The target is the ribosomal silencing factor RsfS from Bacteroidota, a protein that binds the large ribosomal subunit and keeps the two subunits from joining.

Target sequence: MQEQSLLEAVIKGLQDKKASHINQLDLRELEHRIADYFIIAEAESKIQVRAIAQGVEDFALRMSKEKPYRTEGFENAEWIIVDFINIVVHIFQREARMHYQLEQLWGDAISTPIPD

The starting design, a 93-residue minibinder: MSEEDREFEELLREAGRESLREVLERVVSSGNVTEDAVFGLATIIGYPILASRYAAMAEEGVSYEEFMEWYRENREEYVELFERYLRRLLAEQ

Here is the predicted structure of the unmutated complex.
């Protein structure tokens, strides 16, 4: 059985847990990066946000044998960061994503919407 | 402006991301930043600065494993620095 890449595993975890508006930001051409990708997604409720974060971690472990170096924001779940270093996953409650619009921060990255 | 603030401003400038400054100015001027968002913003701001630090360390021959050890030991300290800076910026509005 061929292992899947971490990127594939993260995206499948988001899709399995029904994350909405999944957007991939490709950072590889930016100078002085640590991460290769930011993946940004949302859900309507804190319960859904937590479930999505758990799903990302589960799929990464099962499919690519990767564990996050750090997960932040899980308790409050307005904005959870699942940090694999080379890929950083941002899972927002919808209202928080709309309020901060932090994708503008990475306007020079290549943005690719991923099907739900 | 404190010496800590000047250090942070220089690190931010060295990260070289104009869009980062524009987003920070917009968010701070909105006045509508939740407590949870301060942690998220501190993390996001710190990322390009820490990436610049890795690039400099790698030029001096620091391996990925050595950088990861440094990162784990220093990441929280930098996030706290960025958090204090953000709180001061928010208070000035």
């Amino acid at each position: 059985m061929q292992e899947q890449s971490l990127l594939e595993a993260v995206i499948k975890g988001l899709q399995d847990k029904k994350a909405s508006h999944i957007n991939q930001l490709d950072l590889r051409e930016l100078e002085h990066r640590i991460a290769d990708y930011f993946i940004i997604a949302e859900a309507e409720s804190k319960i859904q946000v937590r479930a999505i974060a758990q799903g990302v971690e589960d799929f990464a472990l099962r499919m690519s044998k990767e564990k996050p170096y750090r997960t932040e924001g899980f308790e409050n779940a307005e904005w959870i960061i699942v940090d694999f270093i080379n890929i950083v996953v941002h899972i927002f409650q919808r209202e928080a994503r709309m309020h901060y619009q932090l994708e503008q921060l990475w306007g020079d990255a290549i943005s690719t919407p991923i099907p739900d | 402006m404190s010496e800590e603030d000047r250090e942070f401003e220089e690190l931010l400038r060295e990260a070289g991301r104009e869009s980062l400054r524009e987003v920070l100015e917009r968010v701070v001027s909105s006045g509508n930043v939740t407590e949870d968002a301060v942690f998220g913003l501190a993390t996001i701001i710190g990322y390009p600065i820490l990436a610049s630090r890795y690039a400099a360390m790698a030029e001096e021959g620091v391996s990925y494993e050595e950088f990861m050890e440094w990162y784990r030991e220093n990441r929280e300290e930098y996030v706290e620095l960025f958090e204090r800076y953000l709180r001061r910026l928010l208070a000035e509005q």

The site on the target spans a sheet with hydrophobic residues (W79, I81) and charged ones (R70, D83), a loop carrying H32 and I34, and a largely helical stretch from H99 to D108. The binder lays helix 3 across it, flanked by helices 2 and 4. Every structure and outcome here comes from computation, with no assay behind it. Each round is compared with the baseline, the best design so far.

The first round, Y64R, may make the binder more potent than the starting design, by prediction. The tyrosine, in binder helix 4, has no lasting contact with the target. Arginine hydrogen-bonds to the backbone of target R33 and I34 and lies against the R33 side chain. Its long reach and its hydrogen-bond donors seem to outweigh the closeness of two positive charges. Y64R enters the baseline.

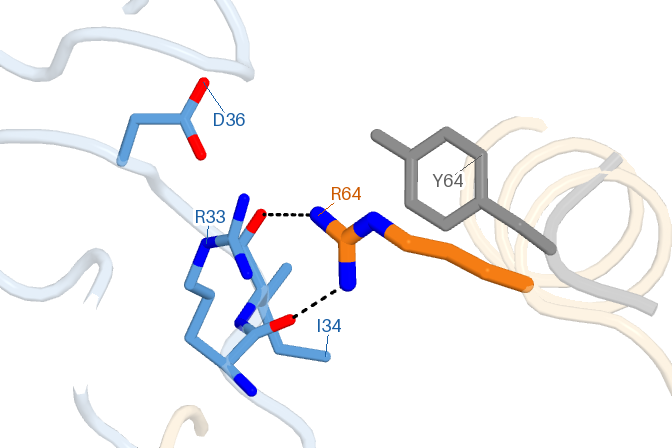
Y64R near target R33, I34 and D36, with the old side chain gray, the new one orange and target residues blue. Here and below, any dashes link polar atoms that lie close in one sampled model; a bond that most other predictions lack is treated as absent in the text.

Variant Y54N+R64M behaves as a weaker binder in the prediction. Methionine cannot donate arginine's hydrogen bonds and loses its hold on the target loop. In helix 3, the small asparagine gives up tyrosine's packing on target H32 and only grazes R33 and I34. Either loss could be responsible, and neither change is kept.

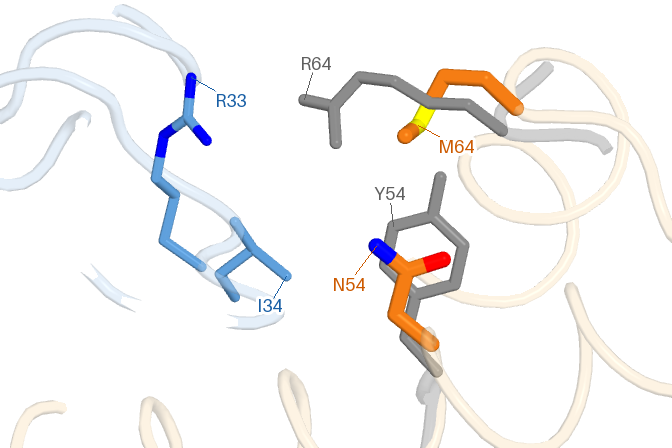
R64M and Y54N beside target R33 and I34.

With T34S+A51S installed, the binder is expected to prove superior. At binder loop position 34, serine keeps threonine's hydrogen bond to target E78 while packing less against it. In helix 3, A51 rests on target H32, whereas serine hydrogen-bonds to that residue's backbone. This second link to the loop backbone is a plausible source of the gain, though the changes are not separated. Both carry forward.

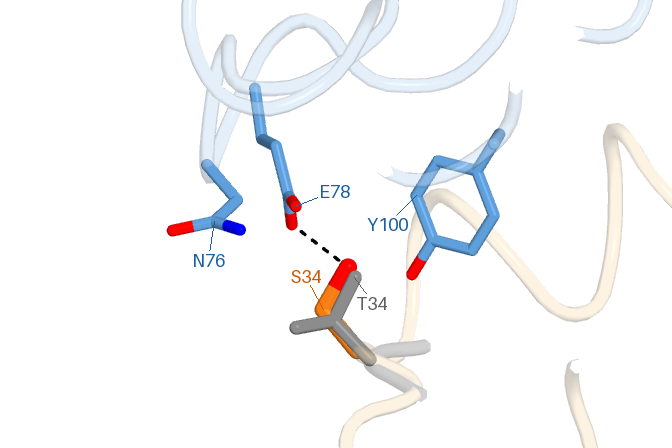
T34S with target N76, E78 and Y100.

For V27I+F39M, the predicted change in binding is an increase. Isoleucine in helix 2 sits on target Y100 as valine does, with one more carbon to offer the ring. In helix 3, F39 lies across target R70, E72 and I81, while methionine only brushes E72. Binder T43 now meets I81, but the contacts do not clearly explain the gain. The pair joins the baseline.

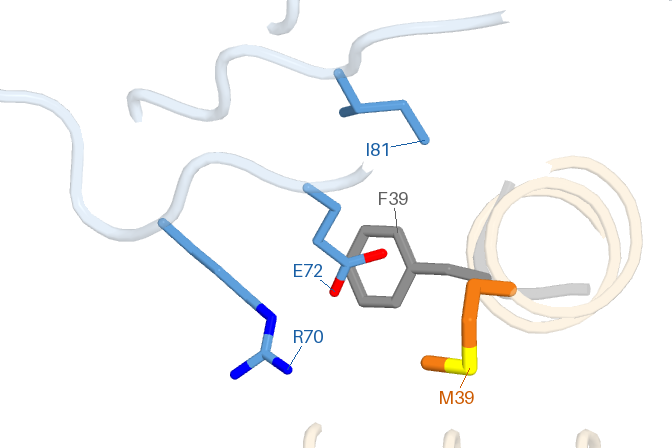
F39M with target R70, E72 and I81.

Per the model, A37G+T43R+L50M probably enhances recognition of the target. All three lie in helix 3. Arginine 43 keeps threonine's packing on target I81 and adds a salt bridge to E72, despite the nearby R70. Methionine 50 settles on target I34, which leucine hardly reaches, while glycine 37 gives up most of alanine's contact with target W79 and Y100. The longer side chains may supply the gain, but no change is tested alone, and all three are adopted.

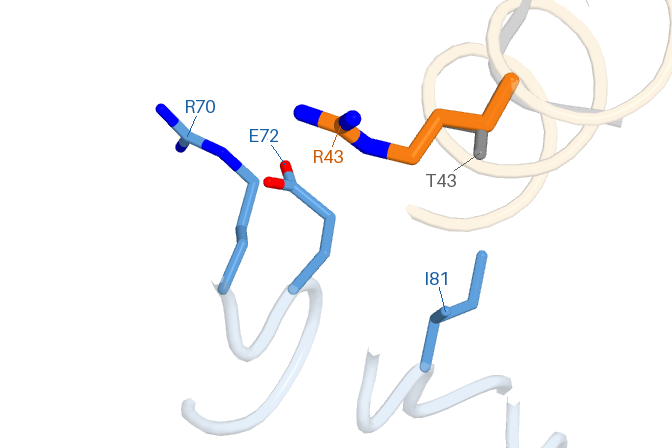
T43R with target R70, E72 and I81.

R43D is predicted to leave the binder less potent than the baseline. Aspartate still touches target I81 and trades the salt bridge with E72 for one with R70. Nearby, however, binder R75 loses its salt bridge to target D83, and binder I44 slips off H90. A short acid may fit this mixed patch of charges poorly, even with a partner of its own. R43 stays.

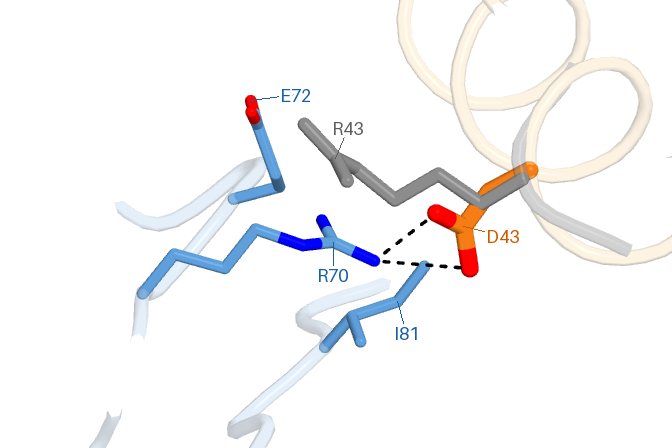
R43D among target R70, E72 and I81.

Variant R17Y+F67M is modelled as a severely compromised binder. R17, in a binder loop, forms a salt bridge with target D108 and a hydrogen bond to the L105 backbone, and tyrosine keeps neither. F67, in helix 4, presses on target I34, while methionine finds no stable contact. With contacts lost in two places, this round alone cannot assign the blame. The pair is dropped.

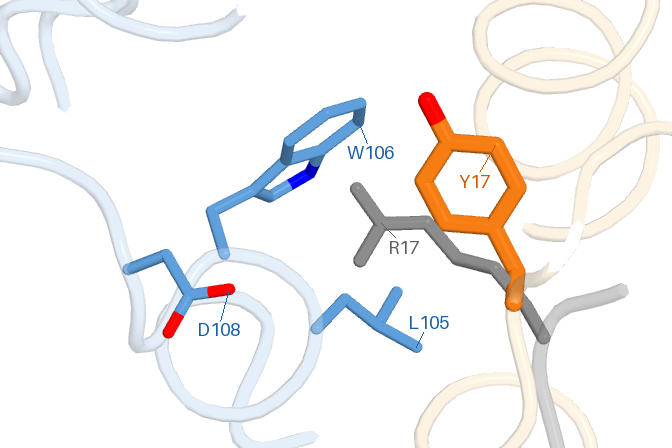
R17Y near target L105, W106 and D108.

With N32P+A58S installed, the binder should prove equivalent, according to the model. Proline at binder loop position 32 loses asparagine's packing on target H99 but keeps the backbone hydrogen bond, which does not depend on the asparagine side chain. Position 58 in helix 3 only skims target H32 as either residue. The baseline stands.

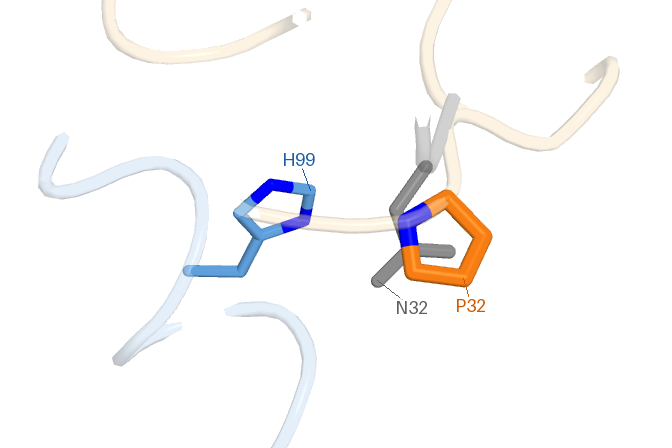
N32P beside target H99.

For F8L+R17Y, the computed binding is essentially unchanged. Position 8, in helix 1, makes no regular contact as either residue. Tyrosine 17 again forfeits the bonds to target L105 and D108, this time at no evident cost, which suggests that they matter little. Neither change is retained.

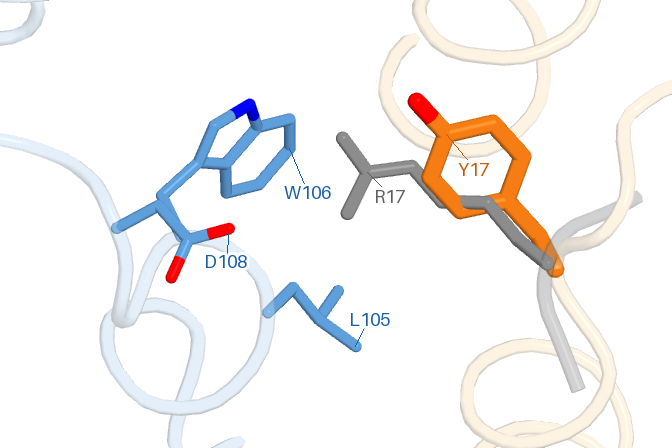
R17Y with target L105, W106 and D108.

Per the model, M39D+L41Y probably impairs recognition severely. In the baseline, these helix 3 residues rest on target E72 and Y100, respectively. The variant cannot be placed reliably on the target, so its contacts are unknown. Aspartate might be repelled by E72, or tyrosine might be too bulky for leucine's place, but both are conjecture. The pair is discarded.

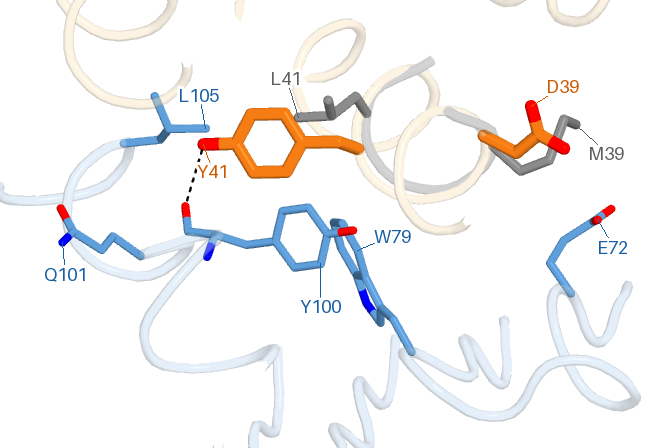
L41Y and M39D with target E72, W79, Y100, Q101 and L105.

R17Y+S19R+L20V is predicted to leave the binder about as potent as the baseline. Tyrosine 17 once more makes no lasting contact. In helix 2, arginine 19 leans on target L105, which serine scarcely meets, while valine 20 withdraws from the same residue. One contact may simply replace the other. Nothing is carried forward.

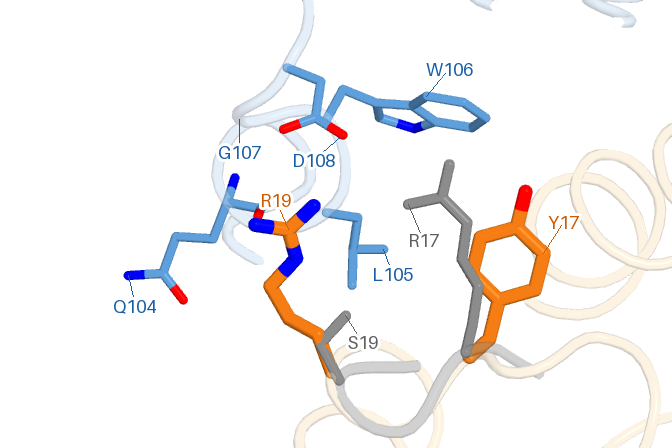
S19R and R17Y along target Q104 to D108.

Variant I44S+E92A behaves, in the prediction, much like the baseline. I44 in helix 3 fits against target W79, H90 and L102, and serine only grazes them. Position 92, at the end of helix 4, stays out of contact. Such a loss of hydrophobic packing would usually be costly, and new contacts from binder S34 to target Y100 and binder D36 to target W79 may compensate. The baseline is retained.

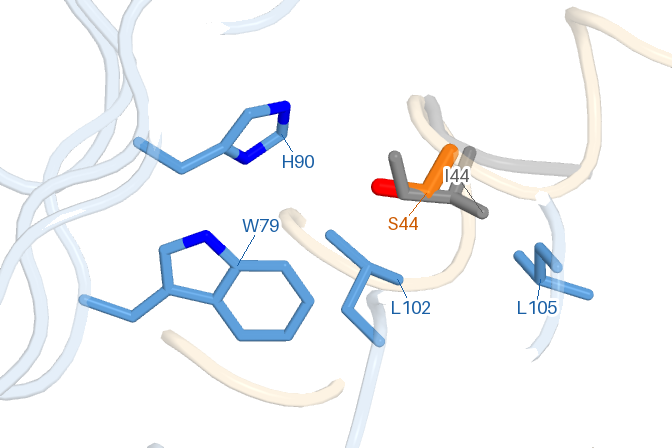
I44S facing target W79, H90, L102 and L105.

With R17Y installed alone, the binder is expected to prove equivalent. The salt bridge to target D108 and the hydrogen bond to L105 vanish, so these bonds at the edge of the site appear dispensable. By inference, the large drop with R17Y+F67M points to F67M and the lost aromatic packing on target I34, although F67M is never tried by itself. R17 remains.

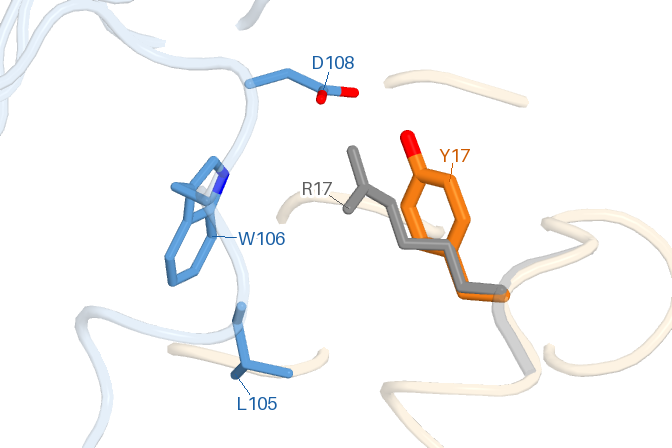
R17Y on its own, near target L105, W106 and D108.

For R21V, the predicted effect on binding is negligible. Neither side chain at this helix 2 position engages the target. A few contacts lapse elsewhere, including that of binder I44 with target H90, without shifting the outcome. The change is not adopted.

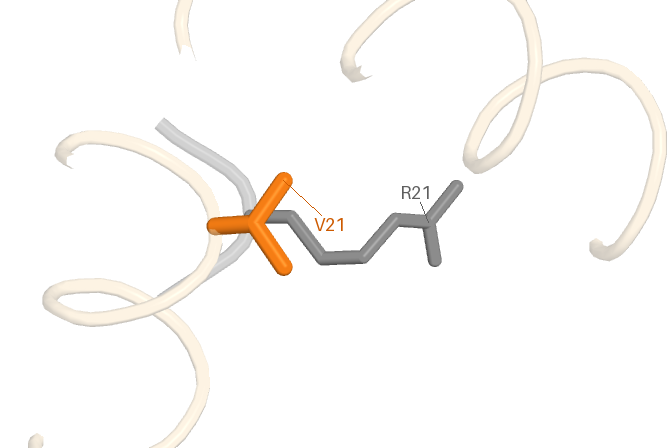
R21V, with no target residue close enough to be drawn.

Per the model, R43Y+Y71H probably weakens recognition greatly. Tyrosine 43 loses the salt bridge to target E72, although it lies against E72, I81 and D83 and hydrogen-bonds to D83. Histidine 71 in helix 4 still touches target I34, with a smaller, more polar ring, and binder R64 loses its hydrogen bond to the I34 backbone. The missing charge or a looser grip on the loop could explain the drop, and both changes are rejected.

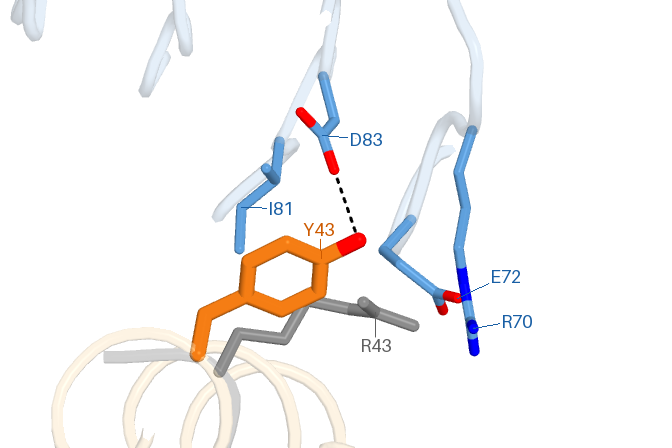
R43Y with target R70, E72, I81 and D83.

I44S alone is predicted to leave the binder's potency about where it was. Serine keeps contact with target L102 but lets go of W79 and H90, while binder L41 now reaches W79. The neighboring leucine may take up some of the slack, and the position again tolerates a small polar residue. I44 stays in the baseline.

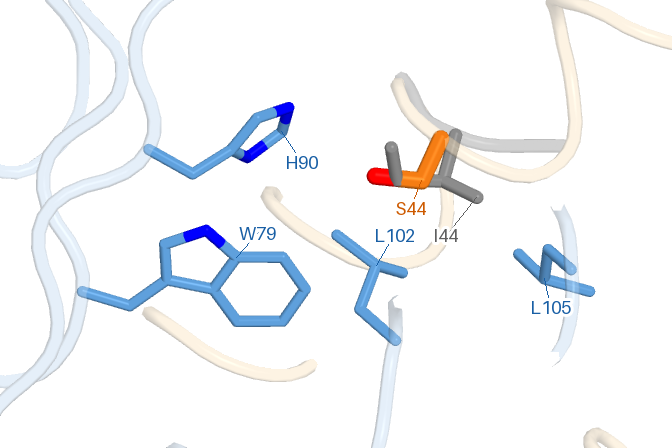
I44S on its own, with target W79, H90, L102 and L105.

Variant L20V is modelled as equivalent to the baseline. Valine in helix 2 packs against target L105 here, as leucine does, so a shorter hydrophobic side chain seems sufficient. The baseline keeps L20.

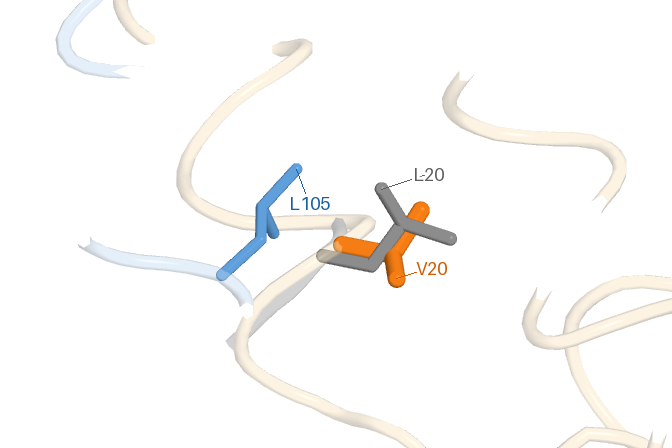
L20V beside target L105.

With V23Q installed, the binder is again expected to match the baseline. Glutamine in helix 2 preserves valine's contact with target L105 and adds a hydrogen bond to the Y100 backbone, while binder R64 loses a salt bridge to target D36. The new bond may only repay the cost of taking a polar group out of water. V23 is kept.

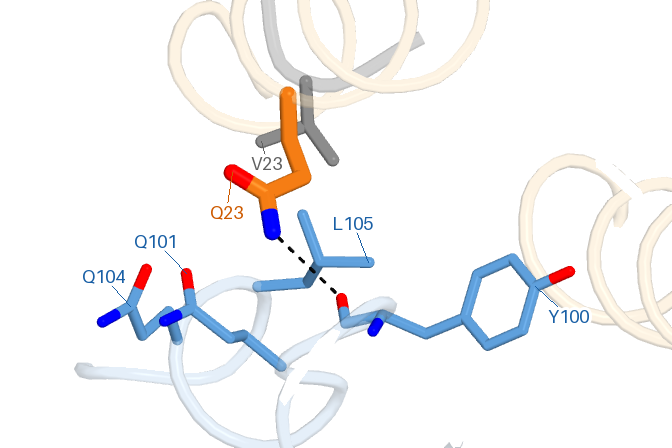
V23Q with target Y100, Q101, Q104 and L105.

For A58S alone, the computed binding shows no real change. Alanine and serine both sit at the fringe of target H32, and the added hydroxyl finds no partner on the target. The change is left out.

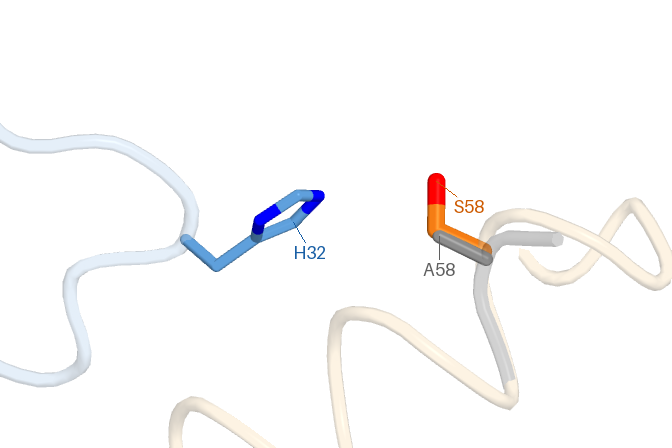
A58S near target H32.

The best design overall is the baseline reached in the fifth round, carrying V27I+T34S+A37G+F39M+T43R+L50M+A51S+Y64R. It is predicted to bind far better than the starting design, with a confidently modelled interface.

Final sequence: MSEEDREFEELLREAGRESLREVLERIVSSGNVSEDGVMGLARIIGYPIMSSRYAAMAEEGVSREEFMEWYRENREEYVELFERYLRRLLAEQ

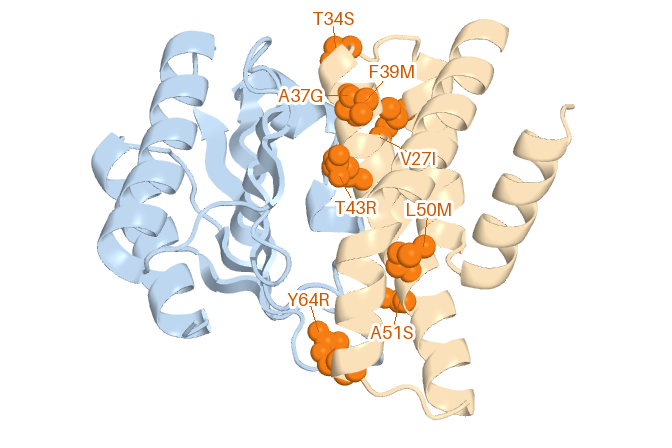
The final complex, with the target pale blue, the binder pale orange and side chains that differ from the start as orange spheres.

The predictions favor, above all, a close grip on the target's H32 to I34 loop. Arginine at binder position 64, the only change that improves predicted binding on its own, hydrogen-bonds to the loop backbone, as does the small hydroxyl of S51. Binder Y47, M50, F67, M68 and Y71 surround target I34 with aromatic and hydrophobic side chains, and Y54 covers target H32. Variants that replace Y54, R64, F67 or Y71 all fare worse, though each carries a second change.

On the sheet, the predictions favor a long, positive side chain at binder position 43, reaching over target I81 to E72. Aspartate there is best avoided, as are the combinations R43Y+Y71H and M39D+L41Y. Binder R75 and E76 pair with target D83 and R70, and binder D36 hydrogen-bonds to target N76 and the backbone beyond it, but these positions are never varied. The favored design also has aliphatic I27 and L41 against target Y100, and a serine at binder position 34 for target E78.

There is more freedom at binder positions 17, 20, 21, 23, 44 and 58, where the single changes tried leave predicted binding about the same. Even the salt bridge to target D108 and the isoleucine against target W79 appear replaceable, so a visible contact is not always one the binder depends on.